# Mutating a minibinder against RsbW

The target is serine-protein kinase RsbW from Roseovarius.

Target sequence: MSGHNRTAVSKQPPKTRRIDGIATDLGTREFLCTIAEWLRREDVLNSTVATVELVLAEATNNIIEHAYTGNAGPGVFWAELSLLESDLEVALCDLGRAFPEGLLPSGDLPDLDVALEQLPEGGFGWFLIYSQTKSVHYTRETGQNTLLLSFELGTDQK

Starting binder: MSRRSKKKLIEKIRKRIEEKPSVEDLASAFLIVVVLLIEDGSKDFDEKFELLEEAYERVAKMPDNERMKDMFAIAMVSVDVREREKRRRRR

The two are predicted to dock like this:
């Protein structure tokens, strides 16, 4: 007997995962690889996995270069990932220095219509983070930085 | 940015990669090309991707740049996957 439409019955609780990293080159590589593997196992589209990997590579580079610069040993960081119906939310956390005044850097793209010797030497990481995410939010509480990133999971192509 | 300005930018980037670049020069040039590929799509994709490959090869020969090399590889995969998705959507 099949007389009823159960549109939402198969919905599961949000799938969540915590992945830890060490603020070294190898630790960061392993961290990013583990996240990509988990997302693929959860059937996230390859283009979305690639976007997440790119953004997290930039964000973890910022942790290494800013949050823990000058520290006696490598810092720790971790991600708490939540796969929702249409979004991936990532809370990227560390125990390093806060951003000055509690504010994220500007993500403005530097002026590229300039002479060769005036081409910017950097300043693209935050542009990529902002442009490749649905939203970015920063908090600092009790010695912990949290960068909350949201990604659209992608849908059918019309 | 106009098509003409983007073409001139690509020439400037090629010179930066070719003329004894520092790691910072390579990173800057690489990321500018990544931005162009993300924003402007598939026009001259192969030419732009070859610039990414050249920058990657140069960083790979430099000592103590493992994280930069990893970031370059991740970015190259990202733009390549995006291009493949765009081509698949076309009829």
């Amino acid at each position: 007997m099949s007389g009823h439409n159960r549109t939402a019955v198969s919905k599961q609780p949000p799938k969540t995962r915590r992945i830890d990293g060490i603020a070294t080159d190898l630790g960061t590589r392993e961290f990013l690889c583990t996240i990509a593997e988990w997302l693929r196992r959860e059937d996230v589209l390859n283009s979305t996995v690639a976007t997440v990997e790119l953004v997290l590579a930039e964000a973890t580079n910022n942790i290494i270069e800013h949050a823990y610069t000058g520290n006696a040993g490598p810092g720790v960081f971790w991600a708490e990932l939540s796969l929702l119906e249409s979004d991936l939310e990532v809370a990227l956390c560390d125990l390093g220095r806060a951003f000055p005044e509690g504010l994220l850097p500007s993500g403005d793209l530097p002026d590229l219509d300039v002479a060769l010797e005036q081409l910017p030497e950097g300043g693209f990481g935050w542009f990529l983070i902002y442009s490749q995410t649905k939203s970015v939010h920063y908090t600092r509480e009790t010695g912990q930085n949290t960068l909350l990133l949201s990604f659209e999971l992608g849908t059918d192509q019309k | 940015m106009s098509r003409r300005s983007k073409k001139k930018l690509i020439e400037k980037i090629r010179k930066r990669i070719e003329e004894k670049p520092s790691v910072e020069d390579l990173a800057s040039a690489f990321l500018i090309v990544v931005v162009l590929l993300i924003e402007d799509g598939s026009k001259d994709f192969d030419e732009k991707f070859e610039l990414l490959e050249e920058a990657y090869e140069r960083v790979a020969k430099m000592p103590d740049n493992e994280r930069m090399k990893d970031m370059f590889a991740i970015a190259m995969v990202s733009v390549d996957v995006r291009e493949r998705e765009k081509r698949r959507r076309r009829r």

All structures and outcomes here are computed predictions, with nothing measured in a lab.

## Arg67Met/Arg89Asn

Problem: What does replacing these arginines in binder helix 4 do?

Solution: It is predicted to weaken binding greatly, leaving no reliable pose. Arg67 had formed salt bridges with target Asp25 and Glu65 and a hydrogen bond to Asn61, which methionine cannot reproduce. Arg89's hydrogen bond to target Gln157 may also matter. The starting binder remains the working design.

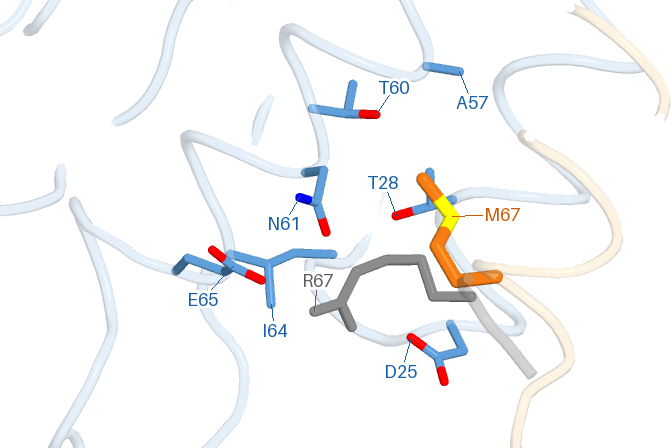
Arg67Met near target Asp25, Asn61 and Glu65, with the old side chain gray, the new one orange and target residues blue. In every panel, a dashed line is a polar contact in that particular model; only those that persist from model to model count as bonds in the text.

## Val81Ala/Glu85Val

Problem: How does this pair, late in helix 4, fare?

Solution: The variant is predicted to weaken binding. Alanine keeps Val81's contact with target Ser47 but misses Asn46, while position 85 stays marginal. Binder Arg82 also loses its hydrogen bond to target Thr51. Thinner packing may be responsible.

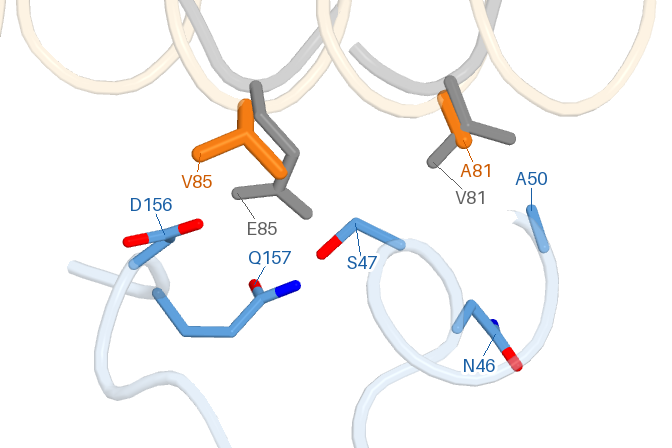
Val81Ala/Glu85Val near target Asn46, Ser47 and Gln157.

## Ser28Thr/Arg67Lys

Problem: What follows from conservative mutations in helices 2 and 4?

Solution: They are predicted to weaken binding sharply. Lys67 still reaches target Asp25 and Asn61 but loses Glu65 and Ile64, suggesting that charge alone cannot replace arginine's longer, forked side chain. Thr28 also lacks serine's hydrogen bond to the target's Pro120 backbone, so the blame may be shared.

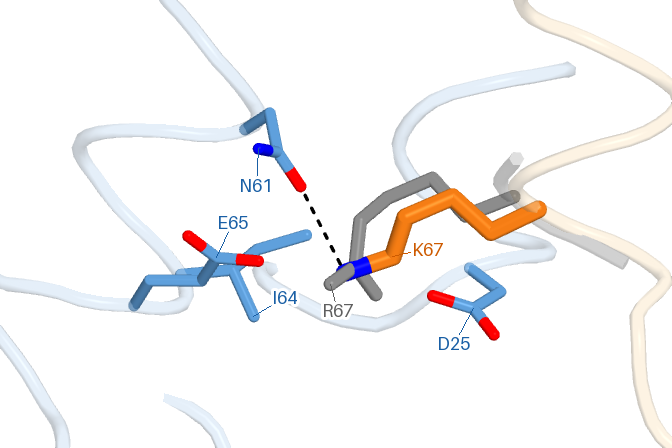
Arg67Lys with target Asp25, Asn61, Ile64 and Glu65.

## Val35Ile/Ser78Phe

Problem: What do larger side chains in helices 2 and 4 do?

Solution: This pair is predicted to strengthen binding and becomes the working design. Ile35 adds target Phe124 to valine's contacts with Leu109 and Phe127. Phe78 extends serine's coverage of target Ala50 and Leu54 to Thr51 and Gln132. Fuller hydrophobic packing probably outweighs the loss of binder Arg82's hydrogen bonds.

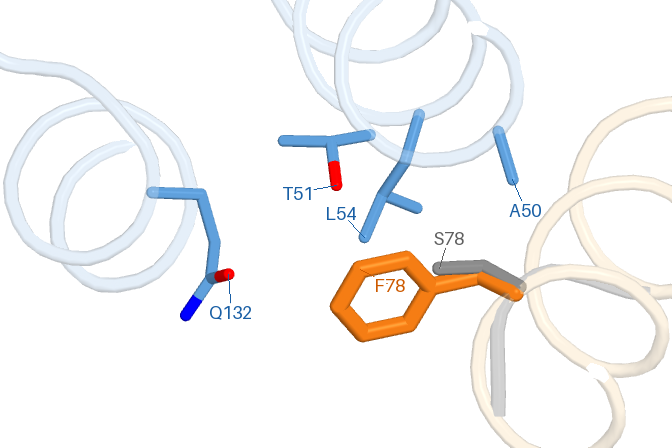
Ser78Phe with target Ala50, Thr51, Leu54 and Gln132.

## Ser5Lys/Lys12Trp

Problem: How does the design respond to these helix 1 mutations?

Solution: They are predicted to weaken binding considerably. Lys5 gains a salt bridge with target Asp113, but Trp12 loses lysine's hydrogen bond to the Val114 backbone, and binder Arg16 loses its own to Leu116. The bulky ring may disturb the hold on this target segment.

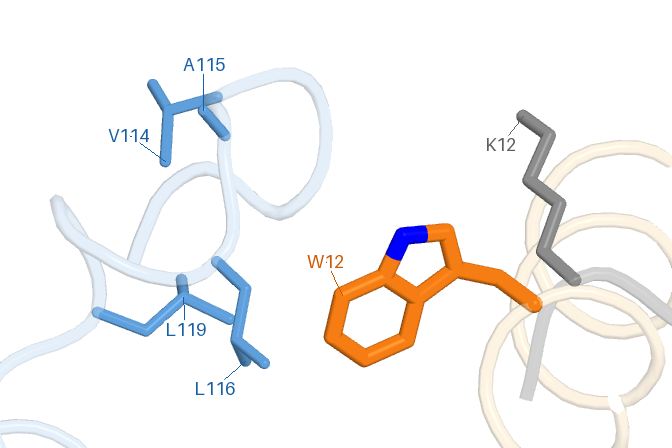
Lys12Trp beside target Val114, Ala115 and Leu116.

## Ile35Asp/Ile74Leu

Problem: What happens when these isoleucines in helices 2 and 4 change?

Solution: The mutations are predicted to weaken binding severely, and no dependable pose emerges. Ile35 had nestled against target Leu109, Phe124 and Phe127, where burying a charge would be costly. That seems the likelier cause, though leucine could also upset Ile74's fit against target Glu53 and Leu54.

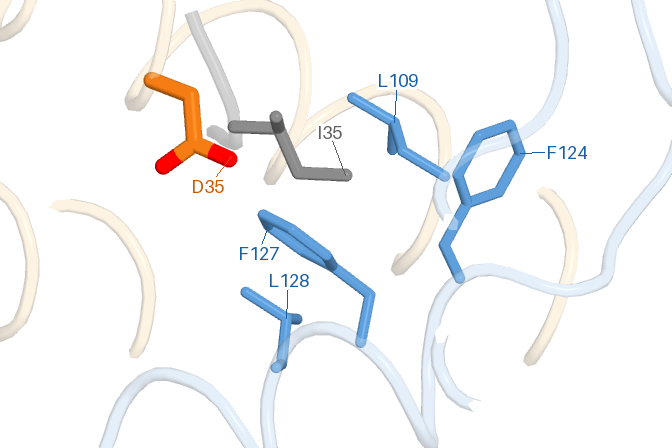
Ile35Asp, overlaid on the earlier pose, with target Leu109, Phe124 and Phe127.

## Asp25Lys/Leu31Arg

Problem: What does adding positive charge to helix 2 do?

Solution: The variant is predicted to strengthen binding and is adopted as the working design. Binder Asp25 had faced the like-charged target Glu121, whereas lysine forms a salt bridge there. Arg31 keeps leucine's contact with target Phe124, adds Leu128 and pairs with Glu58. Better charge matching is plausible, but neither mutation is isolated.

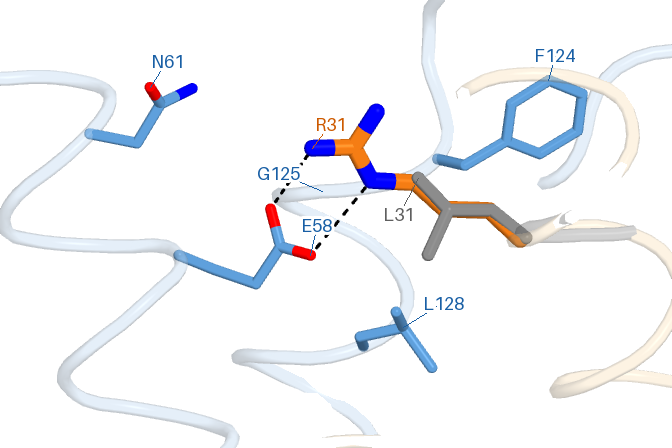
Leu31Arg with target Glu58, Phe124 and Leu128.

## Glu24Lys/Val77Arg

Problem: What about further positive charges in helices 2 and 4?

Solution: Predicted binding is essentially unchanged, so the working design stays. Both positions had little or no contact, and now Lys24 pairs with target Glu121 and Arg77 with Glu53. Arg77 also approaches target Arg40, and that repulsion may offset the gains.

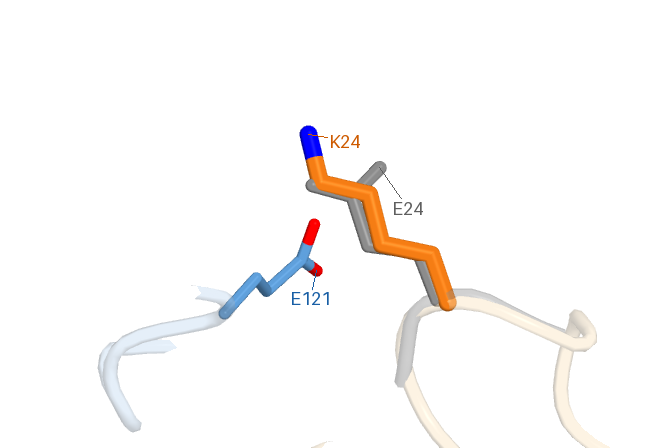
Glu24Lys beside target Glu121.

## Arg31Gln/Glu54Arg

Problem: How do these charge changes in helices 2 and 3 fare?

Solution: They leave predicted binding about level and are not kept. Gln31 replaces the salt bridge to target Glu58 with a hydrogen bond and still touches Phe124, so a neutral polar partner apparently suffices. Binder position 54 has no lasting target contact either way.

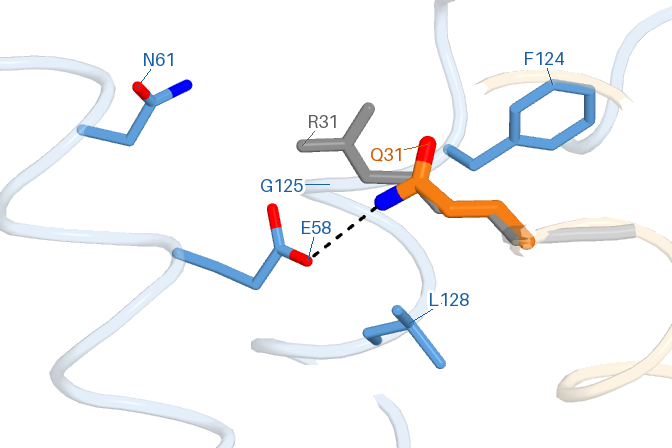
Arg31Gln with target Glu58, Phe124 and Leu128.

## Arg67Val/Phe78Ala

Problem: What comes of shrinking these helix 4 side chains?

Solution: Doing so is predicted to weaken binding greatly. Val67 touches target Asp25 and Ile64 but has none of arginine's polar bonds. Ala78 retreats from target Thr51 and Gln132. Both losses probably contribute.

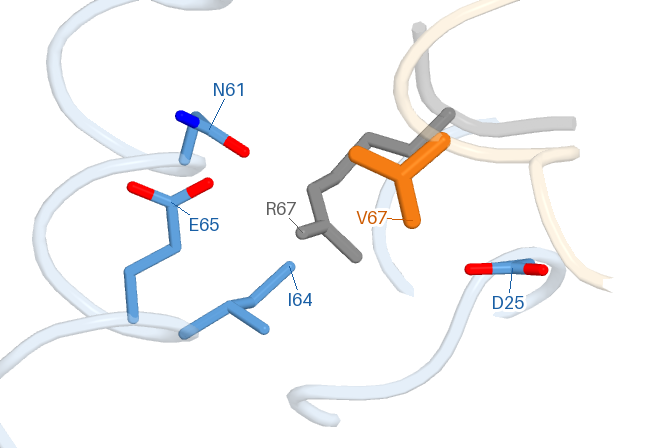
Arg67Val with target Asp25, Asn61, Ile64 and Glu65.

## Phe78Ile/Glu85His

Problem: How does this helix 4 pair compare with the working design?

Solution: It is predicted to weaken binding sharply. Ile78 keeps target Ala50, Thr51 and Leu54 but misses Gln132, and His85 gives up only a glancing contact with Ser47. Although binder Arg82 regains its hydrogen bonds, the result suggests that phenylalanine's broad ring fits better.

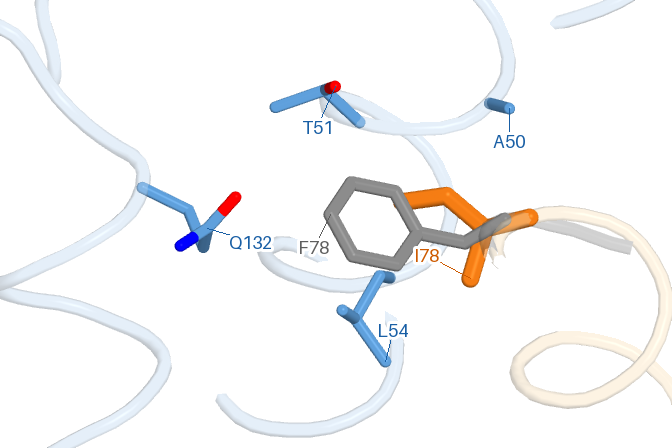
Phe78Ile with target Ala50, Thr51, Leu54 and Gln132.

## Arg67His/Ile74Asn

Problem: What do these polar replacements in helix 4 do?

Solution: They are predicted to weaken binding. His67 preserves the hydrogen bond to target Asn61 but not the salt bridges to Asp25 and Glu65. Asn74 only grazes the target, where isoleucine had rested on Glu53 and Leu54. Either loss could explain the decline.

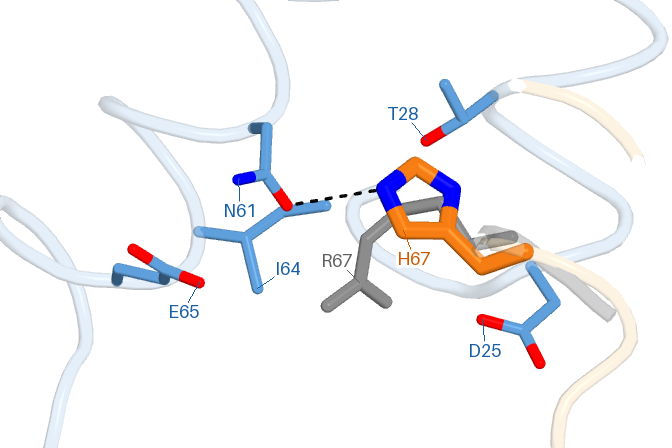
Arg67His with target Asp25, Asn61 and Glu65.

## Ser5Ala/Met71Phe

Problem: What results from these mutations in helices 1 and 4?

Solution: No real change in binding is predicted, and neither is retained. Phe71 keeps target Glu58 while trading methionine's contacts with Ala57 and Asn61 for Leu54, apparently an even exchange. Position 5 still just brushes target Asp113.

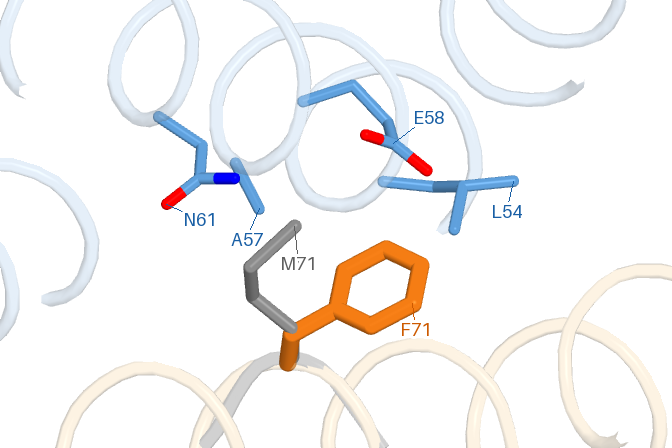
Met71Phe with target Leu54, Ala57, Glu58 and Asn61.

## Arg31Glu/Ala75Ser

Problem: How does a charge reversal in helix 2 fare with a serine in helix 4?

Solution: The pair is predicted to weaken binding drastically, giving no trustworthy pose. Glutamate would face target Glu58, arginine's former partner. Since leucine, arginine and glutamine are all accommodated here, repulsion is a likely cause. Ala75 had scarcely met target Leu54, though its mutation may contribute.

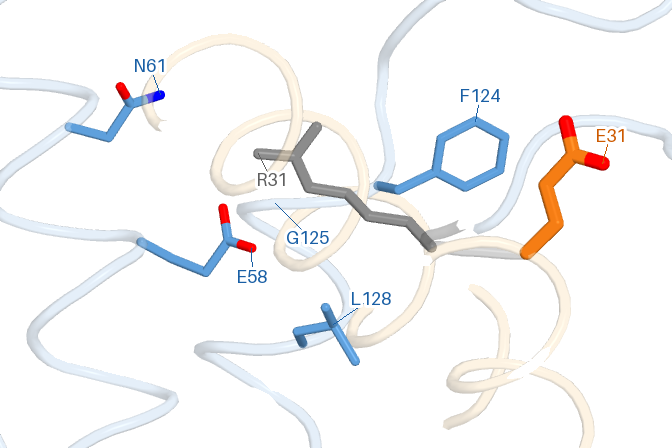
Arg31Glu, overlaid on the earlier pose, with target Glu58 and Phe124.

## Glu66Pro/Ile74Arg

Problem: What do a proline and an arginine do in helix 4?

Solution: Predicted binding holds about steady, and the working design stands. Pro66 gives up a salt bridge with target Arg29 and touches Asp25. Arg74 leaves target Leu54, meets Leu32 and pairs with Glu53, but lies near the like-charged Arg29. Gains and losses seem to cancel.

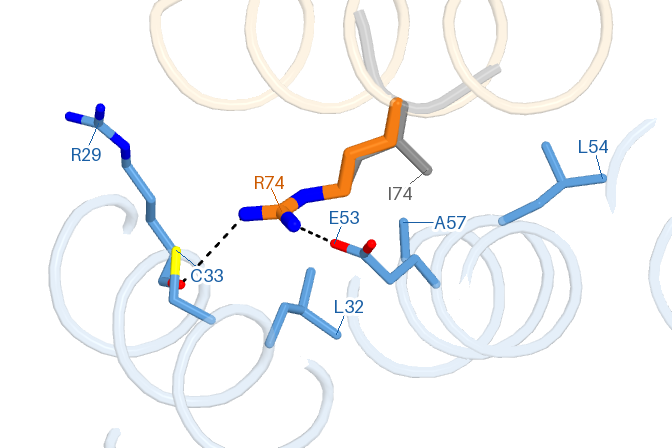
Ile74Arg with target Arg29, Leu32, Glu53 and Leu54.

## Arg67Leu/Glu85Arg

Problem: What happens when helix 4 loses one arginine and gains another?

Solution: This is predicted to weaken binding severely, with no credible pose. Leucine cannot supply Arg67's polar bonds to target Asp25, Asn61 and Glu65. Glu85 had hardly touched the target, so position 67 is the stronger suspect.

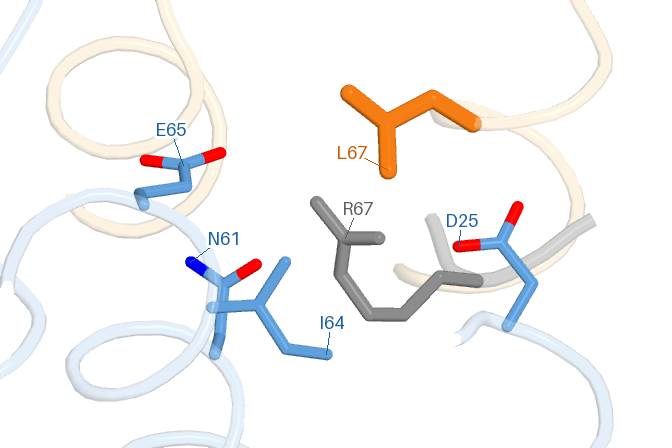
Arg67Leu, overlaid on the earlier pose, with target Asp25, Asn61 and Glu65.

## Glu19Pro/Phe78Tyr

Problem: What is the effect of proline in helix 1 and tyrosine in helix 4?

Solution: Together they are predicted to weaken binding. Tyr78 keeps target Ala50, Thr51 and Leu54 and now hydrogen-bonds to Gln132, while Pro19 loses only a faint contact with Leu116. The contacts do not explain the decline, though proline may strain the helix.

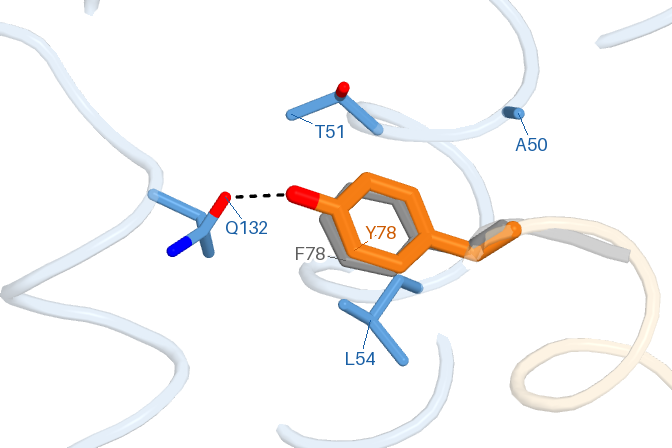
Phe78Tyr with target Ala50, Thr51, Leu54 and Gln132.

## What this target wants

The best design carries Val35Ile/Ser78Phe and Asp25Lys/Leu31Arg. It has a confidently modelled interface and is predicted to bind far more strongly than the starting binder.

Final binder: MSRRSKKKLIEKIRKRIEEKPSVEKLASAFRIVVILLIEDGSKDFDEKFELLEEAYERVAKMPDNERMKDMFAIAMVFVDVREREKRRRRR

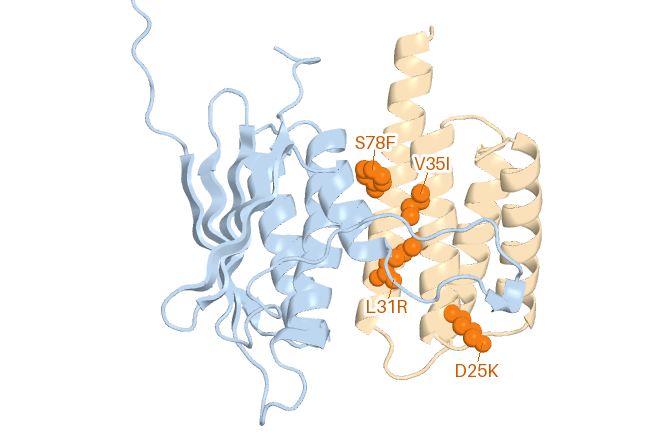
The whole final complex, with the target pale blue, the binder pale orange and mutated side chains as orange spheres.

Because mutations come in pairs, preferences at single positions are inferences. The predictions favor arginine at binder position 67, spanning target Asp25, Asn61 and Glu65, as every variant replacing it fares worse. They favor hydrophobic packing from Ile35 against target Leu109, Phe124 and Phe127, and from Phe78 over Ala50, Thr51 and Leu54.

Target Glu121 appears to suit lysine at binder position 25, and Glu58 suits arginine or glutamine at 31. Binder Lys12, Arg16 and Ser28 seem worth keeping for their hydrogen bonds to the target backbone, while positions 66, 71 and 74 allow some variation.

The predictions disfavor acidic residues at binder positions 31 and 35, tryptophan at 12 and smaller side chains at 78. They also suggest that extra salt bridges at the edge of the interface need not help.